# Mutating a nanobody against a Desulfurococcus cofactor biosynthesis protein

The target, a dinitrogenase iron-molybdenum cofactor biosynthesis domain-containing protein from Desulfurococcus (possibly a single domain of it): MRYVLFTMRDGRISGFKLASEVVLYNIEENKPEKSIRNTGIETLEELIEEYDTWLLFTREISGEDKELVEEMGVKVVVTSLETIDEVIGEFFTG

The starting nanobody, 112 residues long: EVQLVESGGGLVQAGGSLRLSCVASGITVSTSPLAWYRQPPGNERDWVATIGKTEAIYADSVKGRFTVSRDNAKNTLYLQMNSLEPEDTATYYCWDYFNKIWGQGTLVTVSS

Backbone model:
Amino acid sequence: MRYVLFTMRDGRISGFKLASEVVLYNIEENKPEKSIRNTGIETLEELIEEYDTWLLFTREISGEDKELVEEMGVKVVVTSLETIDEVIGEFFTG
Amino acid sequence: EVQLVESGGGLVQAGGSLRLSCVASGITVSTSPLAWYRQPPGNERDWVATIGKTEAIYADSVKGRFTVSRDNAKNTLYLQMNSLEPEDTATYYCWDYFNKIWGQGTLVTVSS
Repeated sequence: MRYVLFTMRDGRISGFKLASEVVLYNIEENKPEKSIRNTGIETLEELIEEYDTWLLFTREISGEDKELVEEMGVKVVVTSLETIDEVIGEFFTG
Repeated sequence: EVQLVESGGGLVQAGGSLRLSCVASGITVSTSPLAWYRQPPGNERDWVATIGKTEAIYADSVKGRFTVSRDNAKNTLYLQMNSLEPEDTATYYCWDYFNKIWGQGTLVTVSS
């Protein structure tokens, strides 16, 4: 419950396959924790196992990719919000 | 101080409906980052839904069946649960992300 994930490209939330990086965000401390430019499934799985995370925010995702991610124990949220700050402000800060 | 008090749980047959309430004090529900979680018997707490300022997000297992809403006049968060299934059996908690506080929970039992 401490961390959420974002697929990112050029400073904006991106589609899953278009991502150039994945950002791990600490919602308890309200700051980015880690950013990883290797967006391969193995790298994502390592992040999910190491950190207490349960949500991935993305612009879009195929059904096949969504199943792979959710098998790792993370729920996928498709959002039209453009930035991490917008998502955090909408759902996680008062 | 901040308190969250859940109610509305009970025994219901599969296919039925329940509405859970989370009455808050010490915070303003209309502007607070709140969520519903549930803990099935013998399992960890699992995320159900988070209500944002303009929209809500749901776990896939409840999407289309559950709806979260606020009643500002009563300072209360609701979870409307429709088309209940036995796997929805759990203790349901509301959670305040900002103050990091849980309610005491309310038990929902869905029989087949």

The site centered on the target's helical residues G89 to F92 and extended to its W54, L55, F57, K75 and V77. In the starting model, the binder's CDR2 lay against target E90 and F91, CDR1 and CDR3 met target F92, and framework W47 rested on target W54, L55 and K75. Residues are numbered sequentially along each chain, not by an antibody scheme, and belong to the binder unless marked as the target's.

All structures and binding outcomes here were computed, not measured. Each round was compared with the parent, the best design up to that point.

Round 1. E55->Y + W95->F + Y97->W changed three aromatic contacts: E55 had touched target F91 while sitting near the like charge of target E90, W95 had touched target M1, and Y97 target I27, W54 and F92. Predicted affinity decreased sharply. The model could not place the variant reliably, so no single mutation could be blamed.

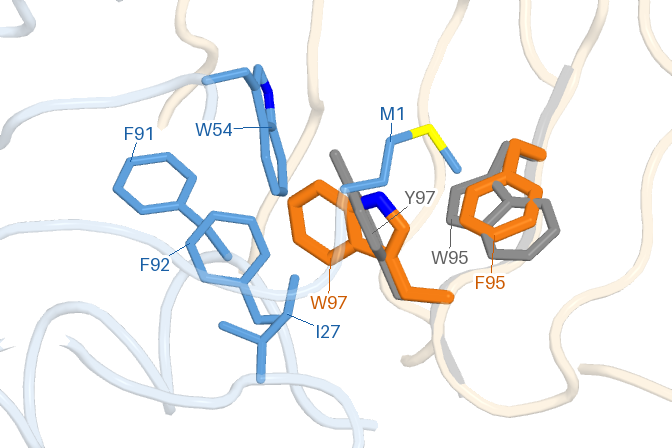
Y97->W and W95->F on the parent's pose near target M1, W54 and F92, with old side chains gray, new ones orange and target residues blue. Each close-up shows one of several predicted models, with close polar atoms joined by dashes; the text follows the consensus of the predictions, so the two can differ.

Round 2. In P33->R + K53->R + E55->N, P33 had rested on target F92 and T93, K53 had hydrogen-bonded to target G89 and E90, and E55 had bonded through its backbone to target E90. Predicted affinity barely moved. R33 made hydrogen bonds to the backbone of target G89, E90 and T93, but R53 lost the bond to target G89 and N55 no longer lay against target F91. Gains and losses may have canceled.

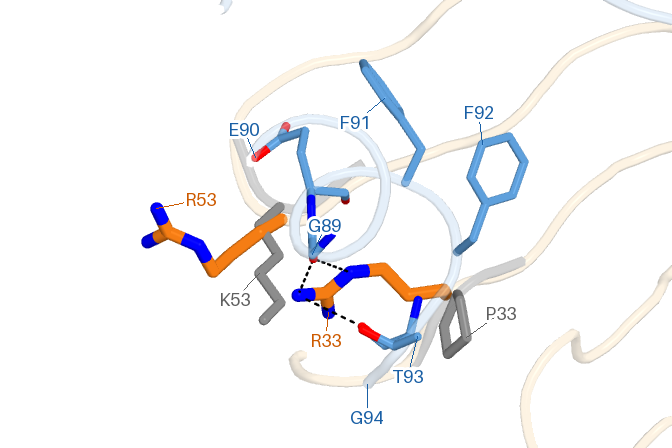
P33->R and K53->R beside target G89 to G94.

Round 3. E55->Q + F98->R replaced the acid next to target E90 and a CDR3 residue with no steady contact. The calculation favored this variant, and it became the parent. Q55 kept the backbone bond and lay against target E90 and F91, while R98 bonded to the backbone of target T93. Glutamine has glutamate's shape without its charge, so it probably relieved repulsion, although the arginine may have contributed too.

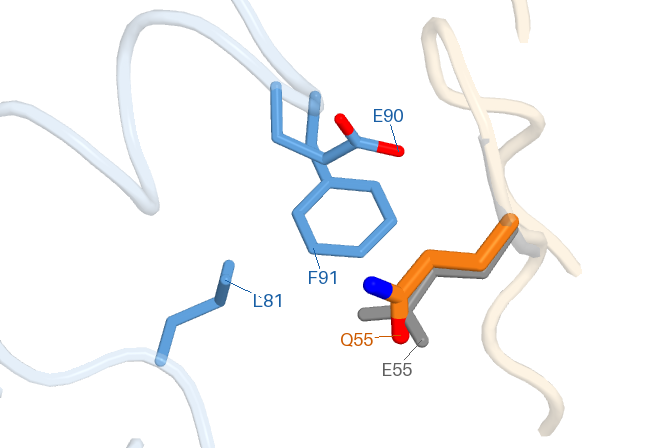
E55->Q with target L81, E90 and F91.

Round 4. P33->G + G52->A removed the ring that lay on target F92 and T93 and added a methyl where glycine had grazed target E90 and F91. The result was expected to be a weaker binder. G33 made little contact. A52 pressed on target E90 and F91, but T50 lost its contact with target F91 and Q55 its bond to target E90, suggesting that even a methyl might displace CDR2.

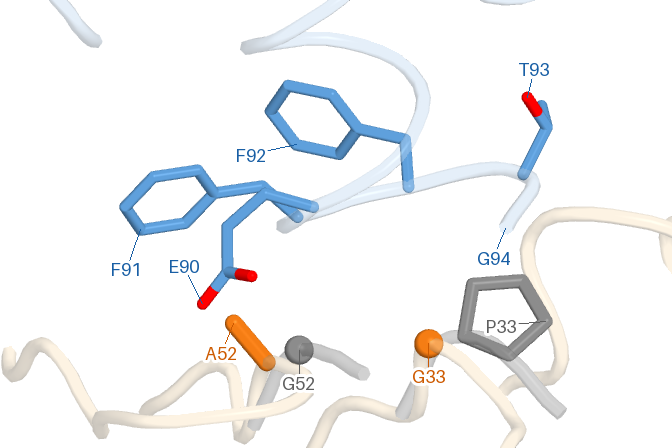
P33->G and G52->A alongside target E90 to G94.

Round 5. P33->G + G52->V + Y97->D altered the same two positions, plus the tyrosine lying on target W54 and F92. By the model, this variant was far less likely to bind, and no dependable pose emerged. Crowding at 52 and an acid facing aromatic rings were both plausible causes.

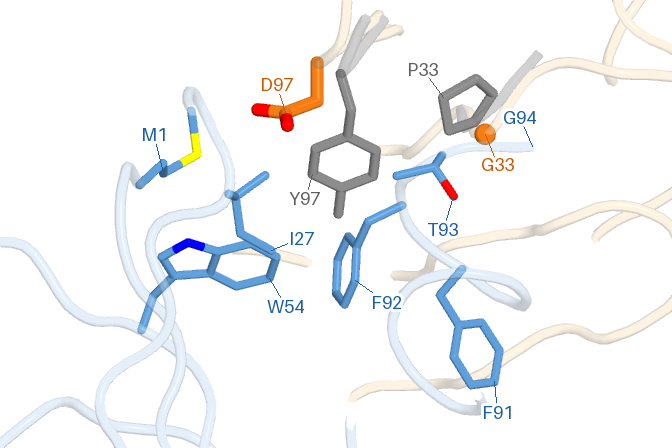
Y97->D and P33->G on the parent's pose, near target W54, F92 and T93.

Round 6. S32->A + A56->S involved peripheral residues: S32 had no steady contact, and A56 only brushed target F91. Predicted affinity increased, and both mutations were carried forward. Neither made a new contact, but P33 reached target G94, Y37 hydrogen-bonded to target W54, and A59 met target K75. Any benefit was probably indirect, through the seating of the loops.

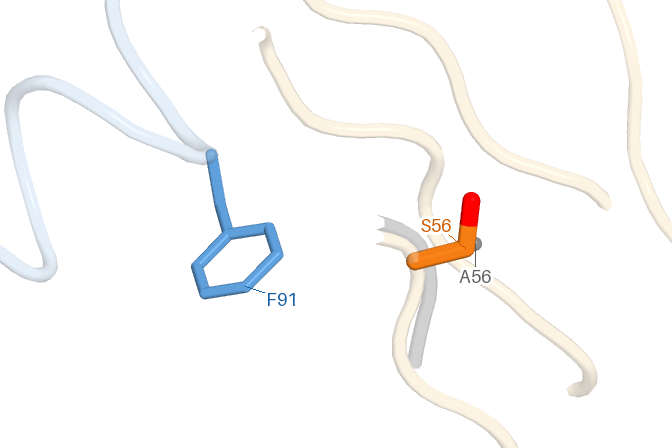
A56->S next to target F91.

Round 7. Q55->R + R98->H exchanged the glutamine on target E90 and F91 and an arginine that now only skimmed target T93 and G94. The calculation strongly disfavored the pair and gave no trustworthy pose. A positive charge near target E90 was therefore no guarantee of a gain, though the two mutations could not be judged separately.

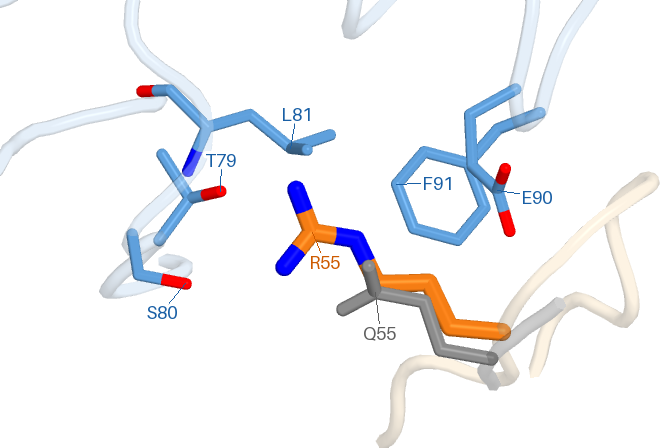
R55 from Q55->R on the parent's pose, near target L81, E90 and F91.

Round 8. With P33->R + T50->R + T54->G, the residues replaced had touched target F92 to G94, target F91 and target E90, respectively. Predicted affinity fell steeply, and the binder's position was uncertain. Since R33 had been accommodated in round 2, suspicion fell on the bulky charge at 50, facing an aromatic ring, and on the loss of T54's hydrogen-bonding hydroxyl.

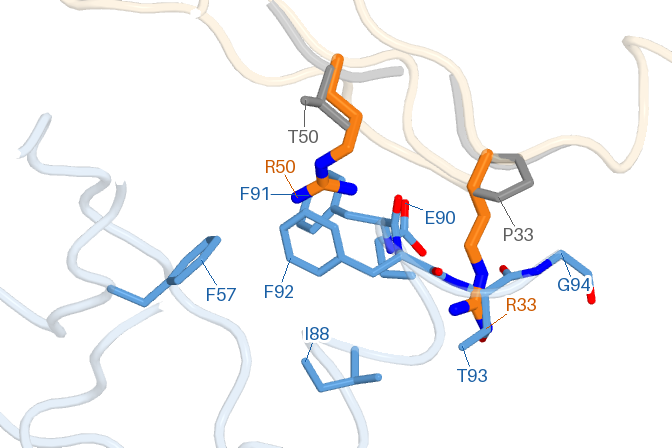
P33->R and T50->R on the parent's pose, among target F57 and E90 to G94.

Round 9. K53->T + Q55->Y + R98->H changed two residues bonded to target E90 and the arginine at the edge of target T93 and G94. A much weaker binder was expected, with no reliable structure to inspect. Y55 and H98 had each appeared in a poorly scoring variant before, but always with other mutations.

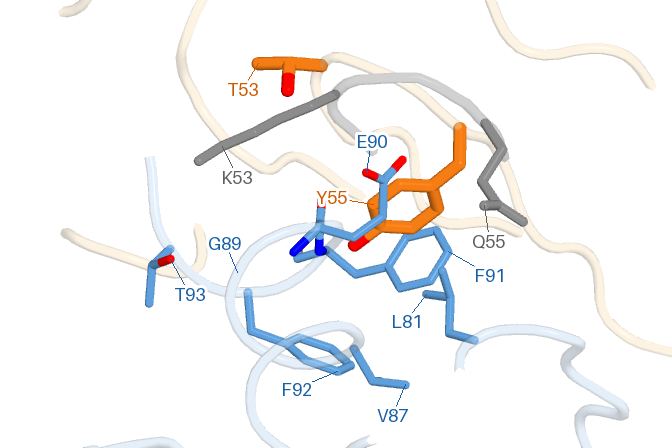
Q55->Y and K53->T on the parent's pose, by target G89, E90 and F91.

Round 10. T54->I + R98->F replaced the threonine that bonded to target E90 through both backbone and side chain, and the arginine near target T93. The model rated this variant much less likely to bind and did not settle on a pose. Isoleucine, like glycine in round 8, lacks a hydroxyl to offer the carboxylate, which may explain part of both results.

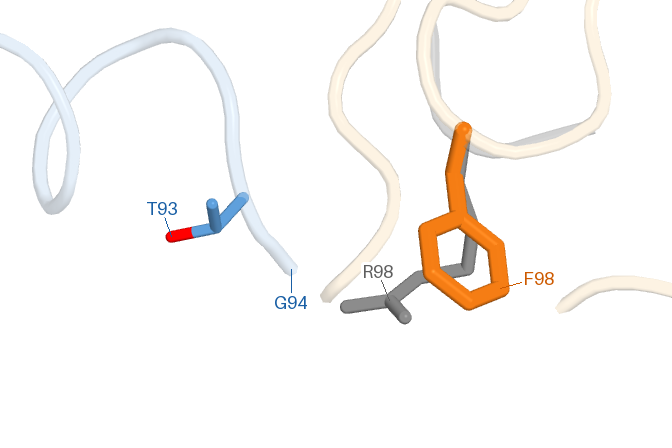
R98->F on the parent's pose, beside target T93 and G94.

Round 11. In T50->L + Y97->I + R98->K, T50 had touched target F91, Y97 target W54 and F92, and R98 very little. Predicted affinity was essentially unchanged, and the parent stayed. L50 reached target F91 and F92, I97 preserved the tyrosine's contacts, and K98 made no steady contact. Branched aliphatic side chains seemed an adequate match for this aromatic patch.

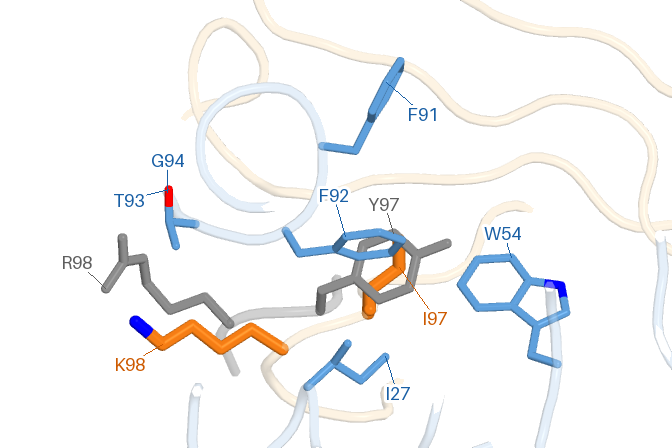
Y97->I and R98->K with target W54, F92, T93 and G94.

Round 12. P33->H + I57->F + Y97->W put larger rings at positions that had contacted target F92 (P33 and Y97) and target F57, V77 and F91 (I57). The variant was disfavored by the calculation. The binder adopted another pose, with H33 bonded to the backbone of target M72, its new F57 against target E70 and K75, and W97 on target E45, E71 and M72. The rings may have fitted the original site poorly.

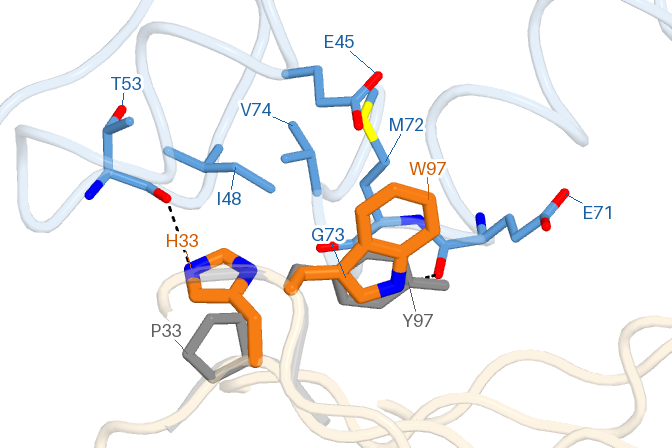
P33->H and Y97->W near target E45, I48, E71 and M72, with the parent laid onto the new pose.

Round 13. K53->R + Q55->E changed two residues whose backbones bonded to target E90; K53 also bonded to target G89. Predicted affinity decreased. The bonds to target E90 survived, but R53 lost the one to target G89, and E55 again placed acid beside acid. This agreed with the repulsion inferred in round 3, without isolating it.

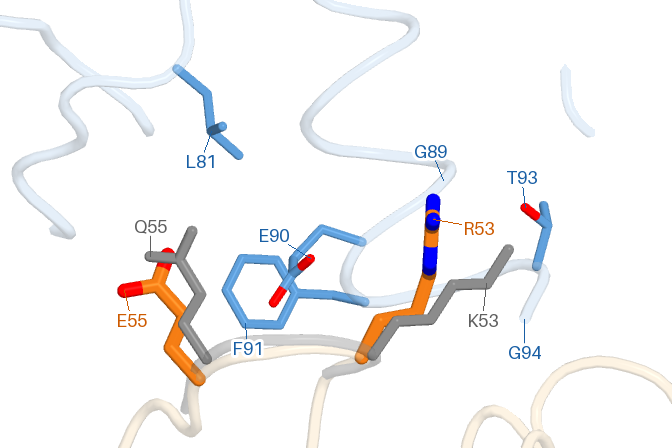
K53->R and Q55->E around target G89, E90 and F91.

Round 14. T50->F + Q55->S enlarged one residue touching target F91 and shortened another. This design was expected to be a far weaker binder. F50 lay on target W54, L55 and F92, and S55 added a hydrogen bond to target E90, but neither retained its contact with target F91. Y37 also lost its bond to target W54. The new contacts apparently could not make up for those lost.

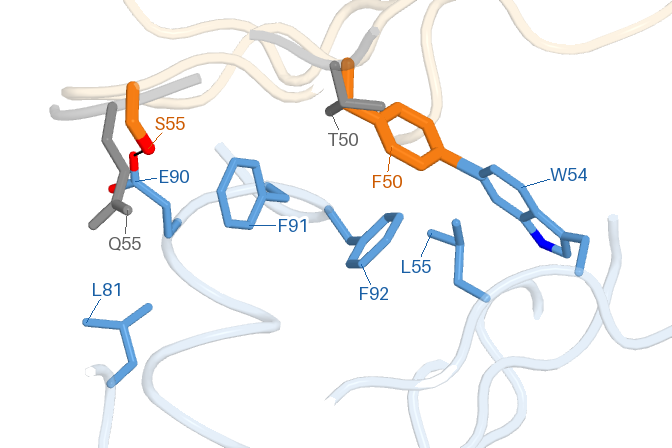
Q55->S and T50->F among target W54, L55 and E90 to F92.

Round 15. V29->I + P33->R + Y58->F combined two positions without steady contacts and the proline on target F92 to G94. The variant was more likely to bind, by the model, and became the parent. R33 bonded to the backbone of target G89 and E90 while lying against target F91 and F92. Arginine suits the exposed carbonyls at a helix end, making it a plausible contributor, though its earlier appearances showed that context mattered. I29 stayed clear of the target and F58 grazed target K75, whose salt bridge passed from D46 to D60.

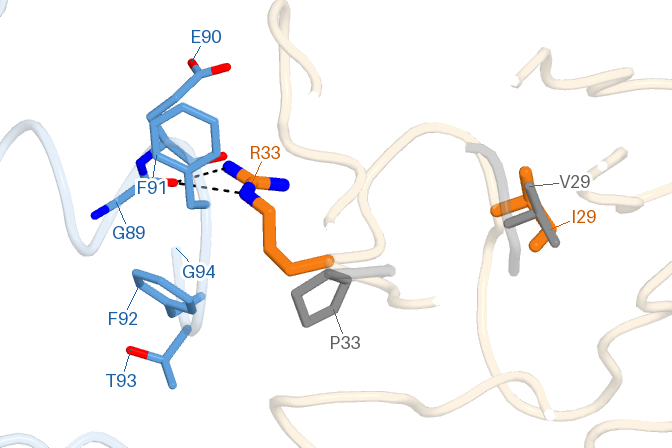
P33->R and V29->I, with target G89 to G94.

Round 16. G52->H + Y97->K replaced the glycine close to target E90 and F91 and the tyrosine on target F92. Predicted affinity dropped greatly. The pose changed, leaving H52 with only glancing contacts and K97 at target E71 and M72. Bulk at 52, charge at 97 or both may have made the original fit unfavorable.

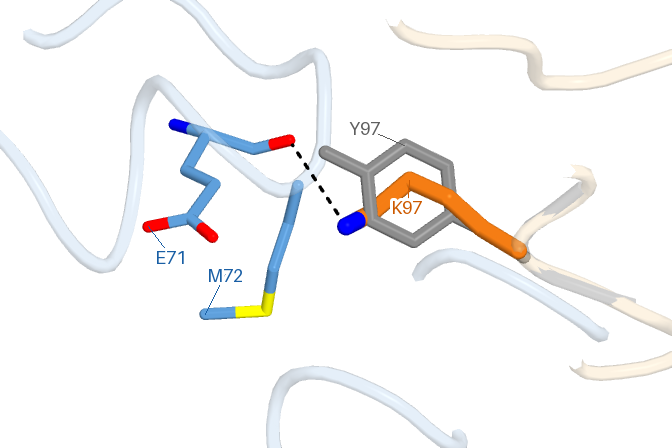
Y97->K beside target E71 and M72, with the parent laid onto the new pose.

Round 17. In I51->V + Y97->M + R98->F, I51 had brushed target F91, Y97 had rested on target F92, and R98 had bonded to the backbone of target T93. The calculation heavily disfavored the combination. M97 touched target I27, W54 and F92, but V51 and F98 made no steady contact, and K100 lost its bond to target E28. These changes did not clearly account for so large a drop.

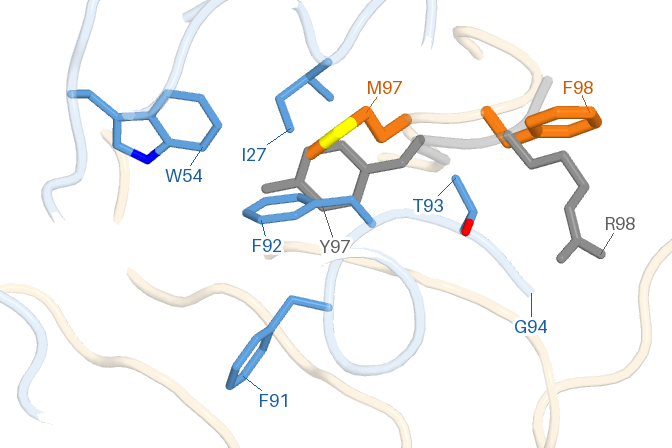
Y97->M and R98->F near target I27, W54, F92 and T93.

Round 18. Y97->R + R98->K changed the CDR3 residues contacting target F92 and T93. A much weaker binder was predicted. In a different pose, R97 formed salt bridges with target E45 and E71, and K98 had no steady partner. Because K98 had been tolerated in round 11, the charge at 97 was the likelier cause.

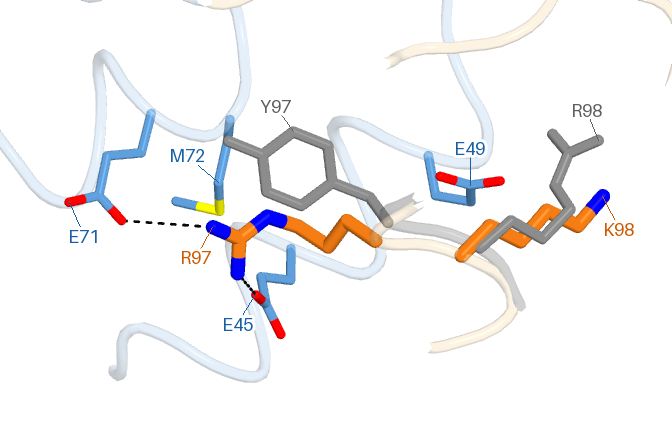
Y97->R and R98->K with target E45, E49, E71 and M72, the parent laid onto the new pose.

The best design came from round 15 and carried V29->I + S32->A + P33->R + E55->Q + A56->S + Y58->F + F98->R. Its interface was confidently modelled, and its predicted affinity was far above that of the start.

Final sequence: EVQLVESGGGLVQAGGSLRLSCVASGITISTARLAWYRQPPGNERDWVATIGKTQSIFADSVKGRFTVSRDNAKNTLYLQMNSLEPEDTATYYCWDYRNKIWGQGTLVTVSS

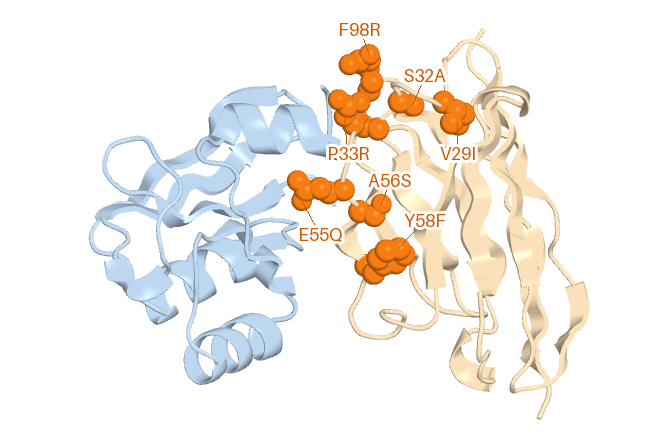
The final complex, with the target pale blue, the binder pale orange and side chains that differ from the start as orange spheres.

For this target, the predictions favored a binder that surrounds target G89 to T93 with hydrogen bonds while covering the neighboring aromatic rings. The polar contacts came from the backbone at 53 to 55, the hydroxyl of T54, and arginines at 33 and 98 facing the target's backbone. At 55, glutamine was preferred, being neutral yet long enough to reach target F91. The nonpolar contacts came from W47 on target W54 and L55, I57 on target F57, V77 and F91, threonine or leucine at 50, and tyrosine or isoleucine at 97.

The predictions disfavored variants with any side chain at 52, an acid at 55, no hydroxyl at 54, phenylalanine or arginine at 50, or a charge or tryptophan at 97. Because mutations always came in groups, these preferences remain inferences about individual positions.